# Reading a minibinder interface on aristolochene synthase

The target is aristolochene synthase from leotiomyceta: MYDLWEGMRKHDKDLADEILEPTFTFMRAQTDKARLEMRELGQYLEYRERDVGKALLSALMRFAMDIRLPAAEITLMTPLERNCSKHTSSVNDIYSFDKELRTSQMGHAESAAVCSAVSVLATETGLSVEACKRVLWAMVREWEAVHDELVESVQNTGRISEAAKLYMKGLEYQMSGNELWSHSTLRYSKVE

The starting design is a 64-residue minibinder: SNEEFEQRMKNLLYVNKKLIKEADEEGDEDLKERYKTRMKYFIQLGEVFFGEDFADFDFDDFFF

Structure prediction before any mutation:
Amino acid sequence: MYDLWEGMRKHDKDLADEILEPTFTFMRAQTDKARLEMRELGQYLEYRERDVGKALLSALMRFAMDIRLPAAEITLMTPLERNCSKHTSSVNDIYSFDKELRTSQMGHAESAAVCSAVSVLATETGLSVEACKRVLWAMVREWEAVHDELVESVQNTGRISEAAKLYMKGLEYQMSGNELWSHSTLRYSKVE
Amino acid sequence: SNEEFEQRMKNLLYVNKKLIKEADEEGDEDLKERYKTRMKYFIQLGEVFFGEDFADFDFDDFFF
């Protein structure tokens, strides 16, 4: 790890150093998440948004693609990043729910307290799991439309860098690719 | 979960390759070489976290 880290810093010190703090924040969040109880979908999605995996993935993408955002553009990207987080986390939760439920029950836990948008919504609304999955899919499609609106809004603020254009396209591909990964992985693992 | 983060990092590898391919269609060989080294470091990091088979998948079979 240290040798790889130093190689990355020798290649691009600034972008490599931007990975460091998100890595520590991600590790701390893993320690705390088992103690969180979220009774509303909004609270849950804010928790997932604060999941440092988003910040770490952003830093890794920016390093790989040599994306250097001016400070003003970092602020412009925050709403797009938050929106992308809602999309990707909800898609993951929808596809993984049945597996996570079975794993929780095999651990002899009386609680079906699966940390998932599906569970939170079902508890909040009293709707069935399948109805909650349908509601979440509708929200996911709305967040795709919101992404397009946010991109247009940023482009309408005036001149934006080529780095920012590339970053926003990267966020779009994270959403679509994550959905394809989640669907394809579920389908292949169910063959057995 | 660790599986979810691994999937997100694999997806990020796909995203980065897709963006590089689109840049290559514009014919910039210097840009393509610059991304090659950075992608190598990204793959090595994924291998440290998730094992030597992190990047061992066929994008065409998986996404097309």
């Amino acid at each position: 790890m240290y040798d790889l880290w130093e190689g990355m810093r020798k290649h691009d010190k600034d972008l490599a150093d931007e990975i460091l703090e998100p890595t520590f924040t991600f590790m701390r969040a893993q320690t705390d998440k088992a103690r969180l109880e979220m009774r509303e979908l909004g609270q849950y999605l804010e928790y997932r948004e604060r999941d440092v995996g988003k910040a770490l993935l952003s830093a890794l993408m920016r390093f790989a693609m040599d994306i250097r955002l001016p400070a003003a553009e970092i602020t412009l990207m925050t709403p797009l990043e938050r929106n992308c987080s809602k999309h990707t986390s909800s898609v993951n939760d929808i596809y993984s729910f049945d597996k996570e439920l079975r794993t929780s029950q095999m651990g002899h836990a009386e609680s079906a307290a699966v940390c998932s948008a599906v569970s939170v919504l079902a508890t909040e609304t009293g709707l069935s799991v399948e109805a909650c999955k349908r509601v979440l899919w509708a929200m996911v499609r709305e967040w795709e439309a919101v992404h397009d609106e946010l991109v247009e809004s940023v482009q309408n603020t005036g001149r934006i860098s080529e780095a920012a254009k590339l970053y926003m396209k990267g966020l779009e591909y994270q959403m679509s690719g994550n959905e394809l990964w989640s669907h394809s992985t579920l389908r292949y693992s169910k063959v057995e | 979960s660790n599986e979810e983060f691994e999937q997100r990092m694999k997806n990020l590898l796909y995203v980065n390759k897709k963006l590089i391919k689109e840049a290559d269609e514009e014919g910039d060989e210097d840009l393509k070489e610059r991304y090659k080294t950075r992608m190598k470091y990204f793959i090595q990091l994924g291998e440290v976290f998730f094992g030597e088979d992190f990047a061992d998948f066929d994008f065409d079979d998986f996404f097309f």

The site is mostly helical. The binder's first helix lies along target Leu57, Leu60, Met61 and Tyr173, its second runs past target His11 and Asp66, and its tail reaches target Trp181. Every structure and binding outcome here is computed, with no experiment behind it. Each variant is compared with the working design, the best so far, whose contacts can shift as edits are adopted.

## The Tyr173 edge and the second helix

Problem: Binder Glu22 forms a salt bridge with target Lys169 and a hydrogen bond with Tyr173, while loop residue Phe57 rests on target Trp181. Are Glu22Lys and Phe57Asn a predicted gain, loss or wash?

Solution: A loss. Neither new side chain holds a contact. Lysine may be repelled by Lys169, and asparagine offers tryptophan little nonpolar surface.

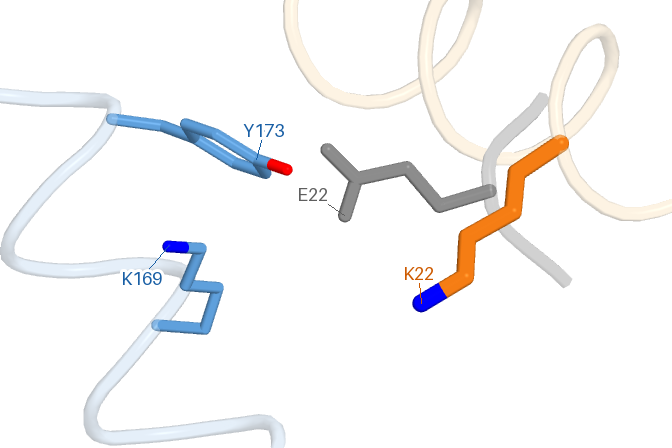
Glu22Lys beside target Lys169 and Tyr173, with the old side chain gray, the new one orange and target residues blue. Here and below, any dashes link polar atoms that lie close in one sampled model; the text counts only contacts that most of the models share.

Problem: Binder Lys18 leans on target Tyr173, and Phe42 on target Leu60. Would Lys18Arg with Phe42Val change predicted binding?

Solution: Essentially no, so neither is kept. Arginine preserves the charge and the Tyr173 contact. Valine meets target Ala64 instead, while binder Leu45 takes over Leu60, perhaps compensating.

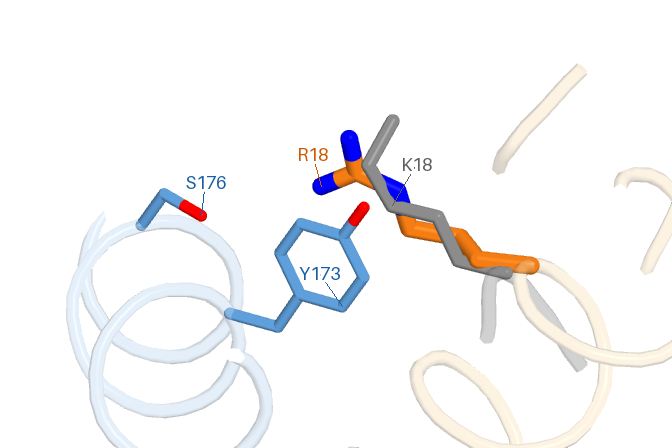
Lys18Arg with target Tyr173 and Ser176.

Problem: Binder Tyr41 touches target Leu4, Met8, His11 and Phe63 and hydrogen-bonds to the Gly7 backbone. Binder Gln44 also touches Leu4. Is the Tyr41Met, Gln44Leu variant predicted to bind more strongly or more weakly?

Solution: More weakly. Leu44 still reaches Leu4, but Met41 loses Leu4 and Gly7. The missing ring and hydroxyl are a plausible cause.

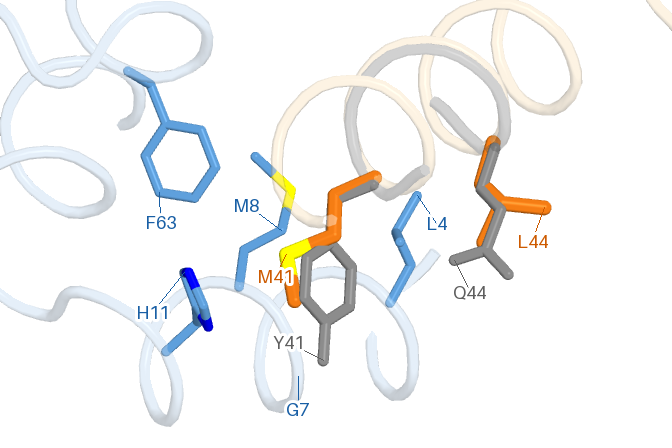
Tyr41Met and Gln44Leu with target Leu4, Gly7, Met8, His11 and Phe63.

Problem: Binder Lys10 lies against target Trp181. Binder Arg38 bridges to target Asp12 and Asp66 and hydrogen-bonds to the Phe63 backbone, close to the like-charged Arg68. Do Lys10Phe and Arg38Lys model as a gain, loss or wash?

Solution: A wash, and the working design stands. Phenylalanine stays on Trp181, and lysine keeps the salt bridges and hydrogen bond, suggesting that either positive side chain suits this acidic patch.

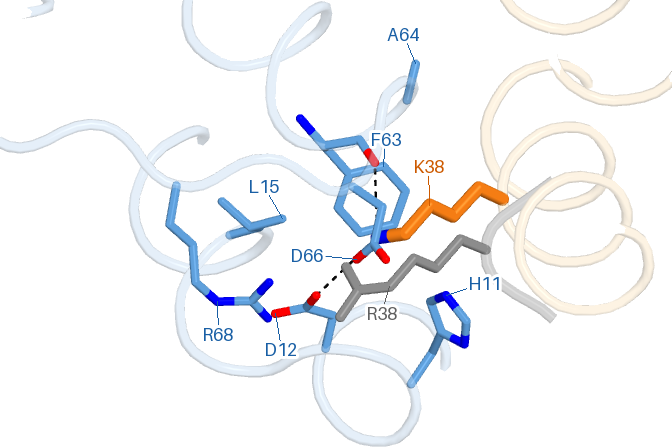
Arg38Lys among target His11, Asp12, Phe63, Asp66 and Arg68.

## The nonpolar center and its rim

Problem: Binder Leu12 sits among target Leu57, Leu60, Met61 and Gln174. In the tail, binder Phe63 covers target Leu180 and Trp181. Would Leu12Met with Phe63Trp alter the expected binding?

Solution: Yes, it weakens. Methionine keeps its nonpolar neighbors but leaves Gln174. Trp63 finds no lasting contact, perhaps because its larger ring fits poorly.

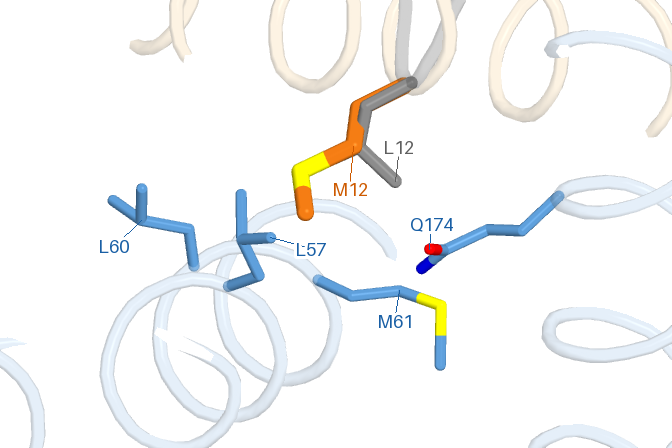
Leu12Met with target Leu57, Leu60, Met61 and Gln174.

Problem: In the binder's second helix, Met39 has no regular partner and Val48 touches target Met1. Is the Met39Lys, Val48Phe variant a stronger or weaker predicted binder?

Solution: Stronger, and it becomes the working design. Phe48 stays on Met1, possibly covering it better, while Lys39 remains off the target. Binder Asn11 also gains a hydrogen bond to target Asn178. Neither edit can be credited alone.

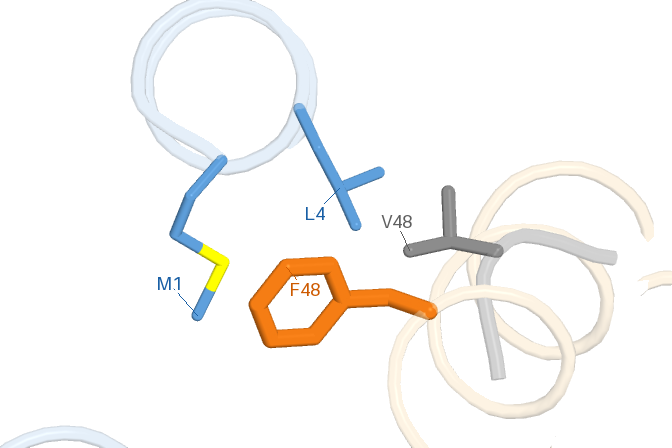
Val48Phe near target Met1 and Leu4.

Problem: Binder Arg8 now lies along target Val52 and Leu57, and tail residue Phe59 meets target Trp181. Are Arg8Gln and Phe59Leu a computed gain, loss or wash?

Solution: A large loss. Gln8 keeps Leu57 and hydrogen-bonds to target Asn178, but binder Asn11 loses that partner, and Leu59 leaves Trp181. Both the displaced bond and the missing ring may matter.

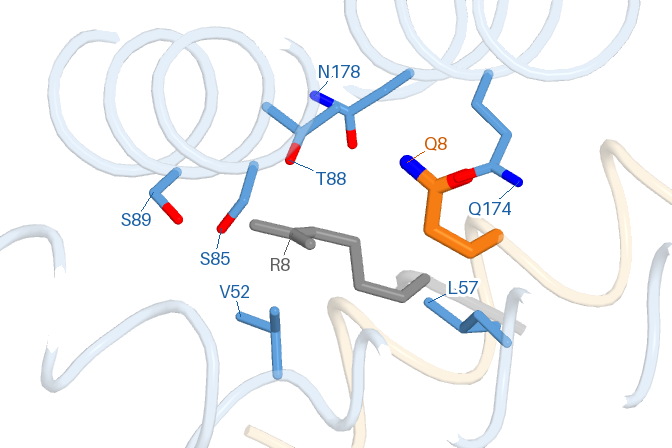
Arg8Gln with target Val52, Leu57, Gln174 and Asn178.

Problem: Binder Glu22 still engages target Lys169 and Tyr173, while Phe49 only grazes target Thr23. Would Glu22Phe with Phe49Tyr shift predicted binding?

Solution: Yes, it becomes far weaker. Tyr49 grazes Thr23 as before, but Phe22 engages neither partner. As with lysine here, losing the carboxylate is a likely cost.

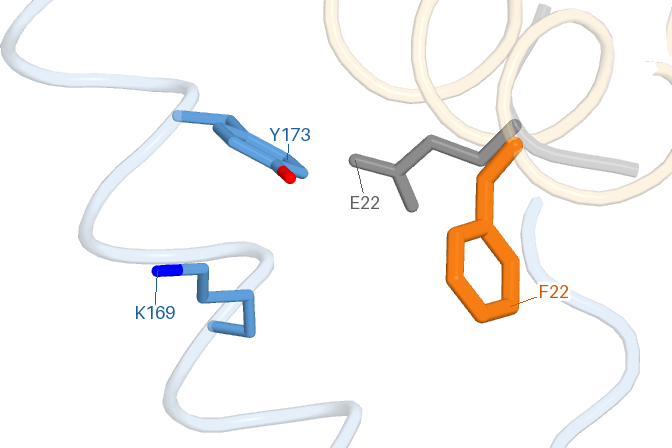
Glu22Phe beside target Lys169 and Tyr173.

## Around target Trp181

Problem: Binder Lys10 touches target Trp181, and Phe49 brushes target Thr23. Is the Lys10Val, Phe49Leu variant expected to be stronger or weaker?

Solution: Weaker. Valine still touches Trp181, and Leu49 has no stable partner. These contacts explain little, though valine is a poorer helix former than lysine or phenylalanine.

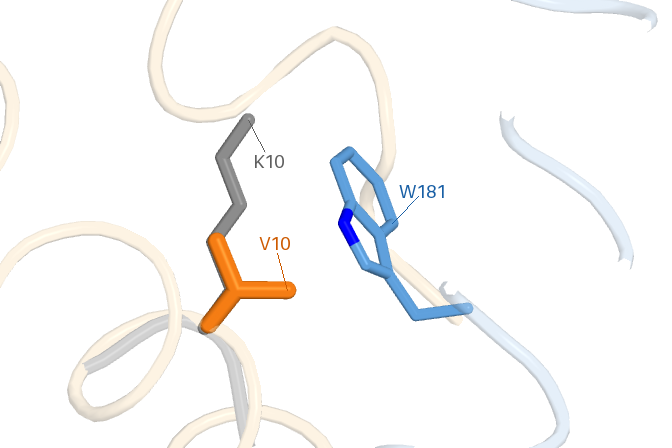
Lys10Val against target Trp181.

Problem: Binder Phe59 rests on target Trp181, and binder Phe63 now on target Leu180 and Ser184. Are Phe59Trp and Phe63Leu a predicted gain, loss or wash?

Solution: A large loss. Trp59 retains Trp181, while Leu63 keeps only Leu180. Both larger and smaller replacements at these positions have accompanied losses, so the fit may be specific to phenylalanine.

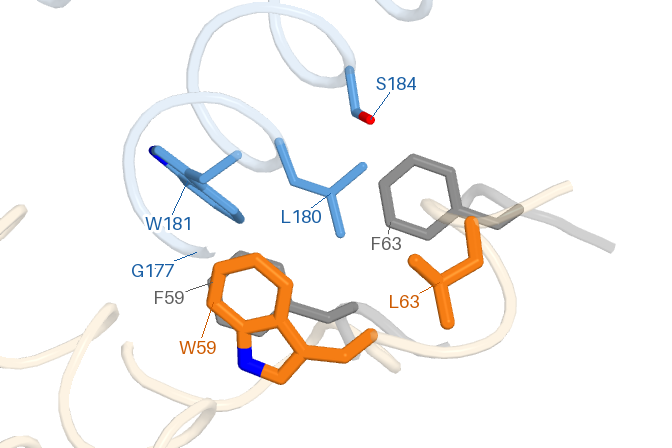
Phe59Trp and Phe63Leu with target Leu180, Trp181 and Ser184.

Problem: Binder Lys18 contacts target Tyr173, and binder Phe57 contacts target Trp181. Would Lys18Glu with Phe57Leu make a difference to modelled binding?

Solution: Yes, it falls sharply. Both contacts survive, so they do not explain the drop. Glu18 might repel binder Glu22, or Trp181 might prefer an aromatic neighbor.

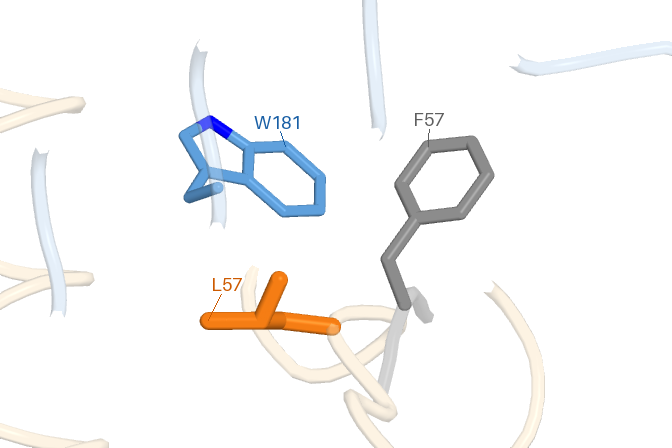
Phe57Leu against target Trp181.

## Along the first helix

Problem: Binder Leu12 now touches target Leu60, Met61 and Gln174, while binder Lys40 makes no sustained contact. Is the Leu12Ile, Lys40Arg variant predicted to be stronger or weaker?

Solution: Stronger, and both edits join the working design. Isoleucine trades Gln174 for Leu57, binder Val15 gains target Met61, and Arg40 stays off the target. Methionine reached the same residues as isoleucine, so any advantage here probably lies in shape.

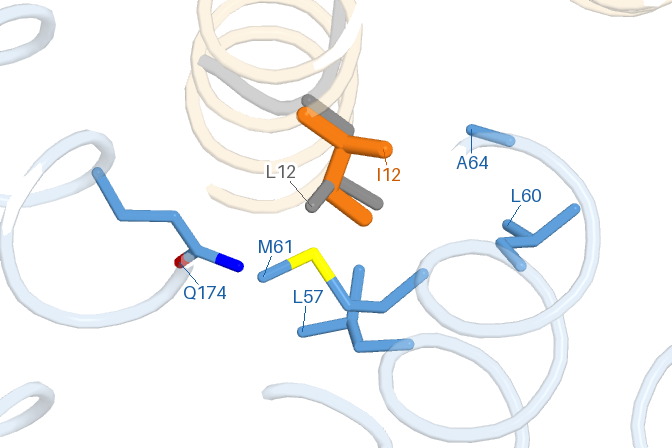
Leu12Ile with target Leu57, Leu60, Met61 and Gln174.

Problem: Binder Phe5 nestles among target Phe26, Leu56, Leu57 and Leu60, and Phe49 now lacks a firm partner. Do Phe5Val and Phe49Leu compute as a gain, loss or wash?

Solution: A loss. Leu49 picks up target Met27, but Val5 reaches only Phe26 and probably underfills the pocket. Phe49Leu also featured in an earlier loss and may contribute.

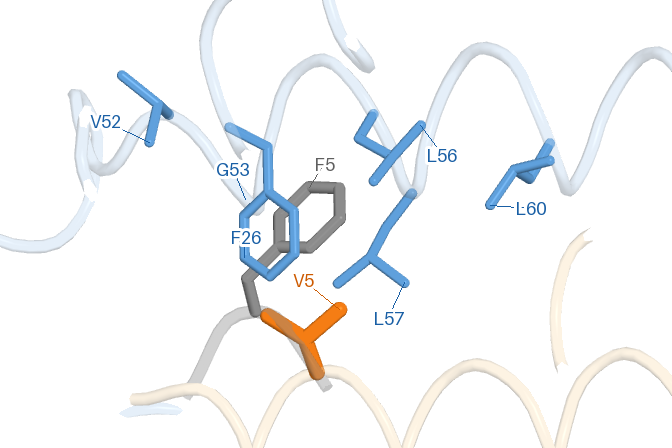
Phe5Val with target Phe26, Leu56, Leu57 and Leu60.

Problem: Binder Met9 touches target Leu60, and Asn16 hydrogen-bonds to the backbone of target Ala64. Would Met9Ile with Asn16Ala change the expected binding?

Solution: Yes, for the weaker. Isoleucine shifts to target Leu57, and alanine's side chain cannot make the hydrogen bond, a likely part of the cost.

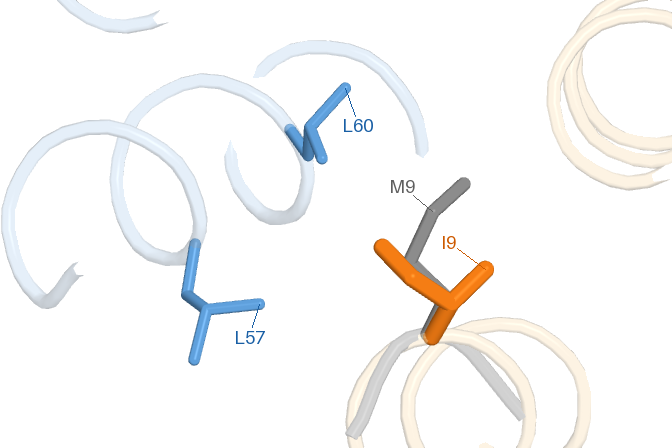
Met9Ile with target Leu57 and Leu60.

Problem: Binder Arg8 touches target Leu57, and Glu22 hydrogen-bonds to target Tyr173. Is the Arg8His, Glu22Asp variant a stronger or weaker predicted binder?

Solution: Weaker. Histidine adds target Thr88 and Asn178 but, as with glutamine, binder Asn11 loses Asn178. Aspartate keeps the charge yet seems too short to reach Tyr173.

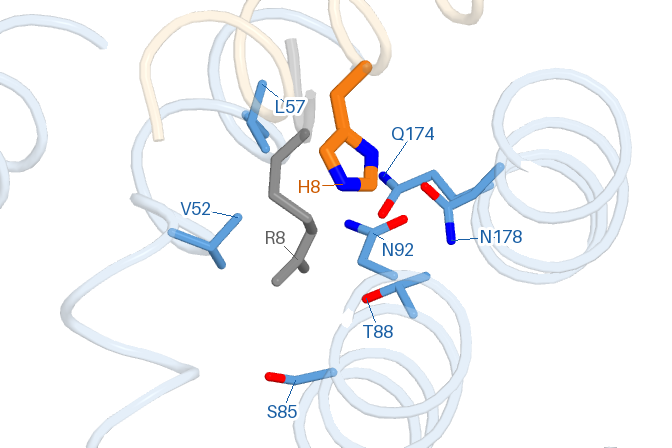
Arg8His with target Leu57, Thr88 and Asn178.

Problem: Binder Tyr14 lies over target Tyr173 and Gly177, and Leu19 touches target Met65. Are Tyr14Phe and Leu19Met a predicted gain, loss or wash?

Solution: A loss. Phenylalanine keeps the same neighbors, and methionine even adds target Leu166, so the local contacts leave this unexplained.

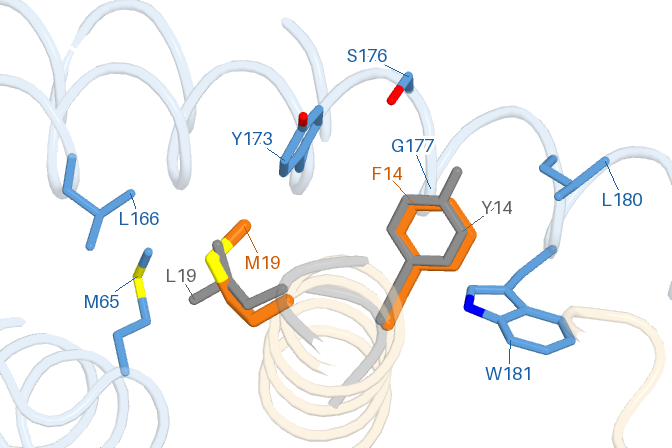
Tyr14Phe and Leu19Met with target Met65, Leu166, Tyr173 and Gly177.

## What the target wants

The best design carries Leu12Ile, Met39Lys, Lys40Arg and Val48Phe. It is predicted to bind far better than the start, with a confidently modelled interface.

Its sequence is: SNEEFEQRMKNILYVNKKLIKEADEEGDEDLKERYKTRKRYFIQLGEFFFGEDFADFDFDDFFF

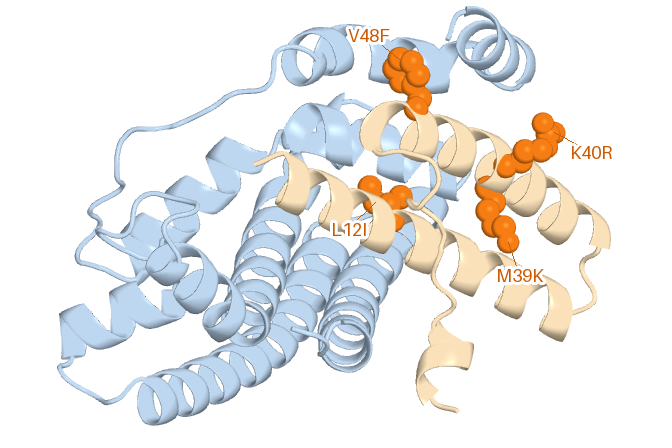
The whole final complex, with the target pale blue, the binder pale orange and side chains that differ from the start as orange spheres.

Because edits come in pairs, single-position preferences are inferences. The predictions favor a nonpolar center, with binder Phe5, Met9, Ile12 and Val15 covering the patch around target Leu57, Leu60 and Met61. They also favor aromatic rings at the edges: binder Tyr41 by target His11, Phe48 by target Met1, and Phe57, Phe59 and Phe63 around target Leu180 and Trp181.

Polar positions need reach as well as chemistry. The models favor binder Glu22 by target Tyr173, a positive side chain at binder position 38 for target Asp12 and Asp66, and binder Asn11 and Asn16 bonded to target Asn178 and Ala64.

The predictions argue against shrinking Phe5, replacing Glu22 or Tyr41, resizing the binder's tail phenylalanines, making position 18 acidic, or placing a side chain at position 8 that competes with Asn11.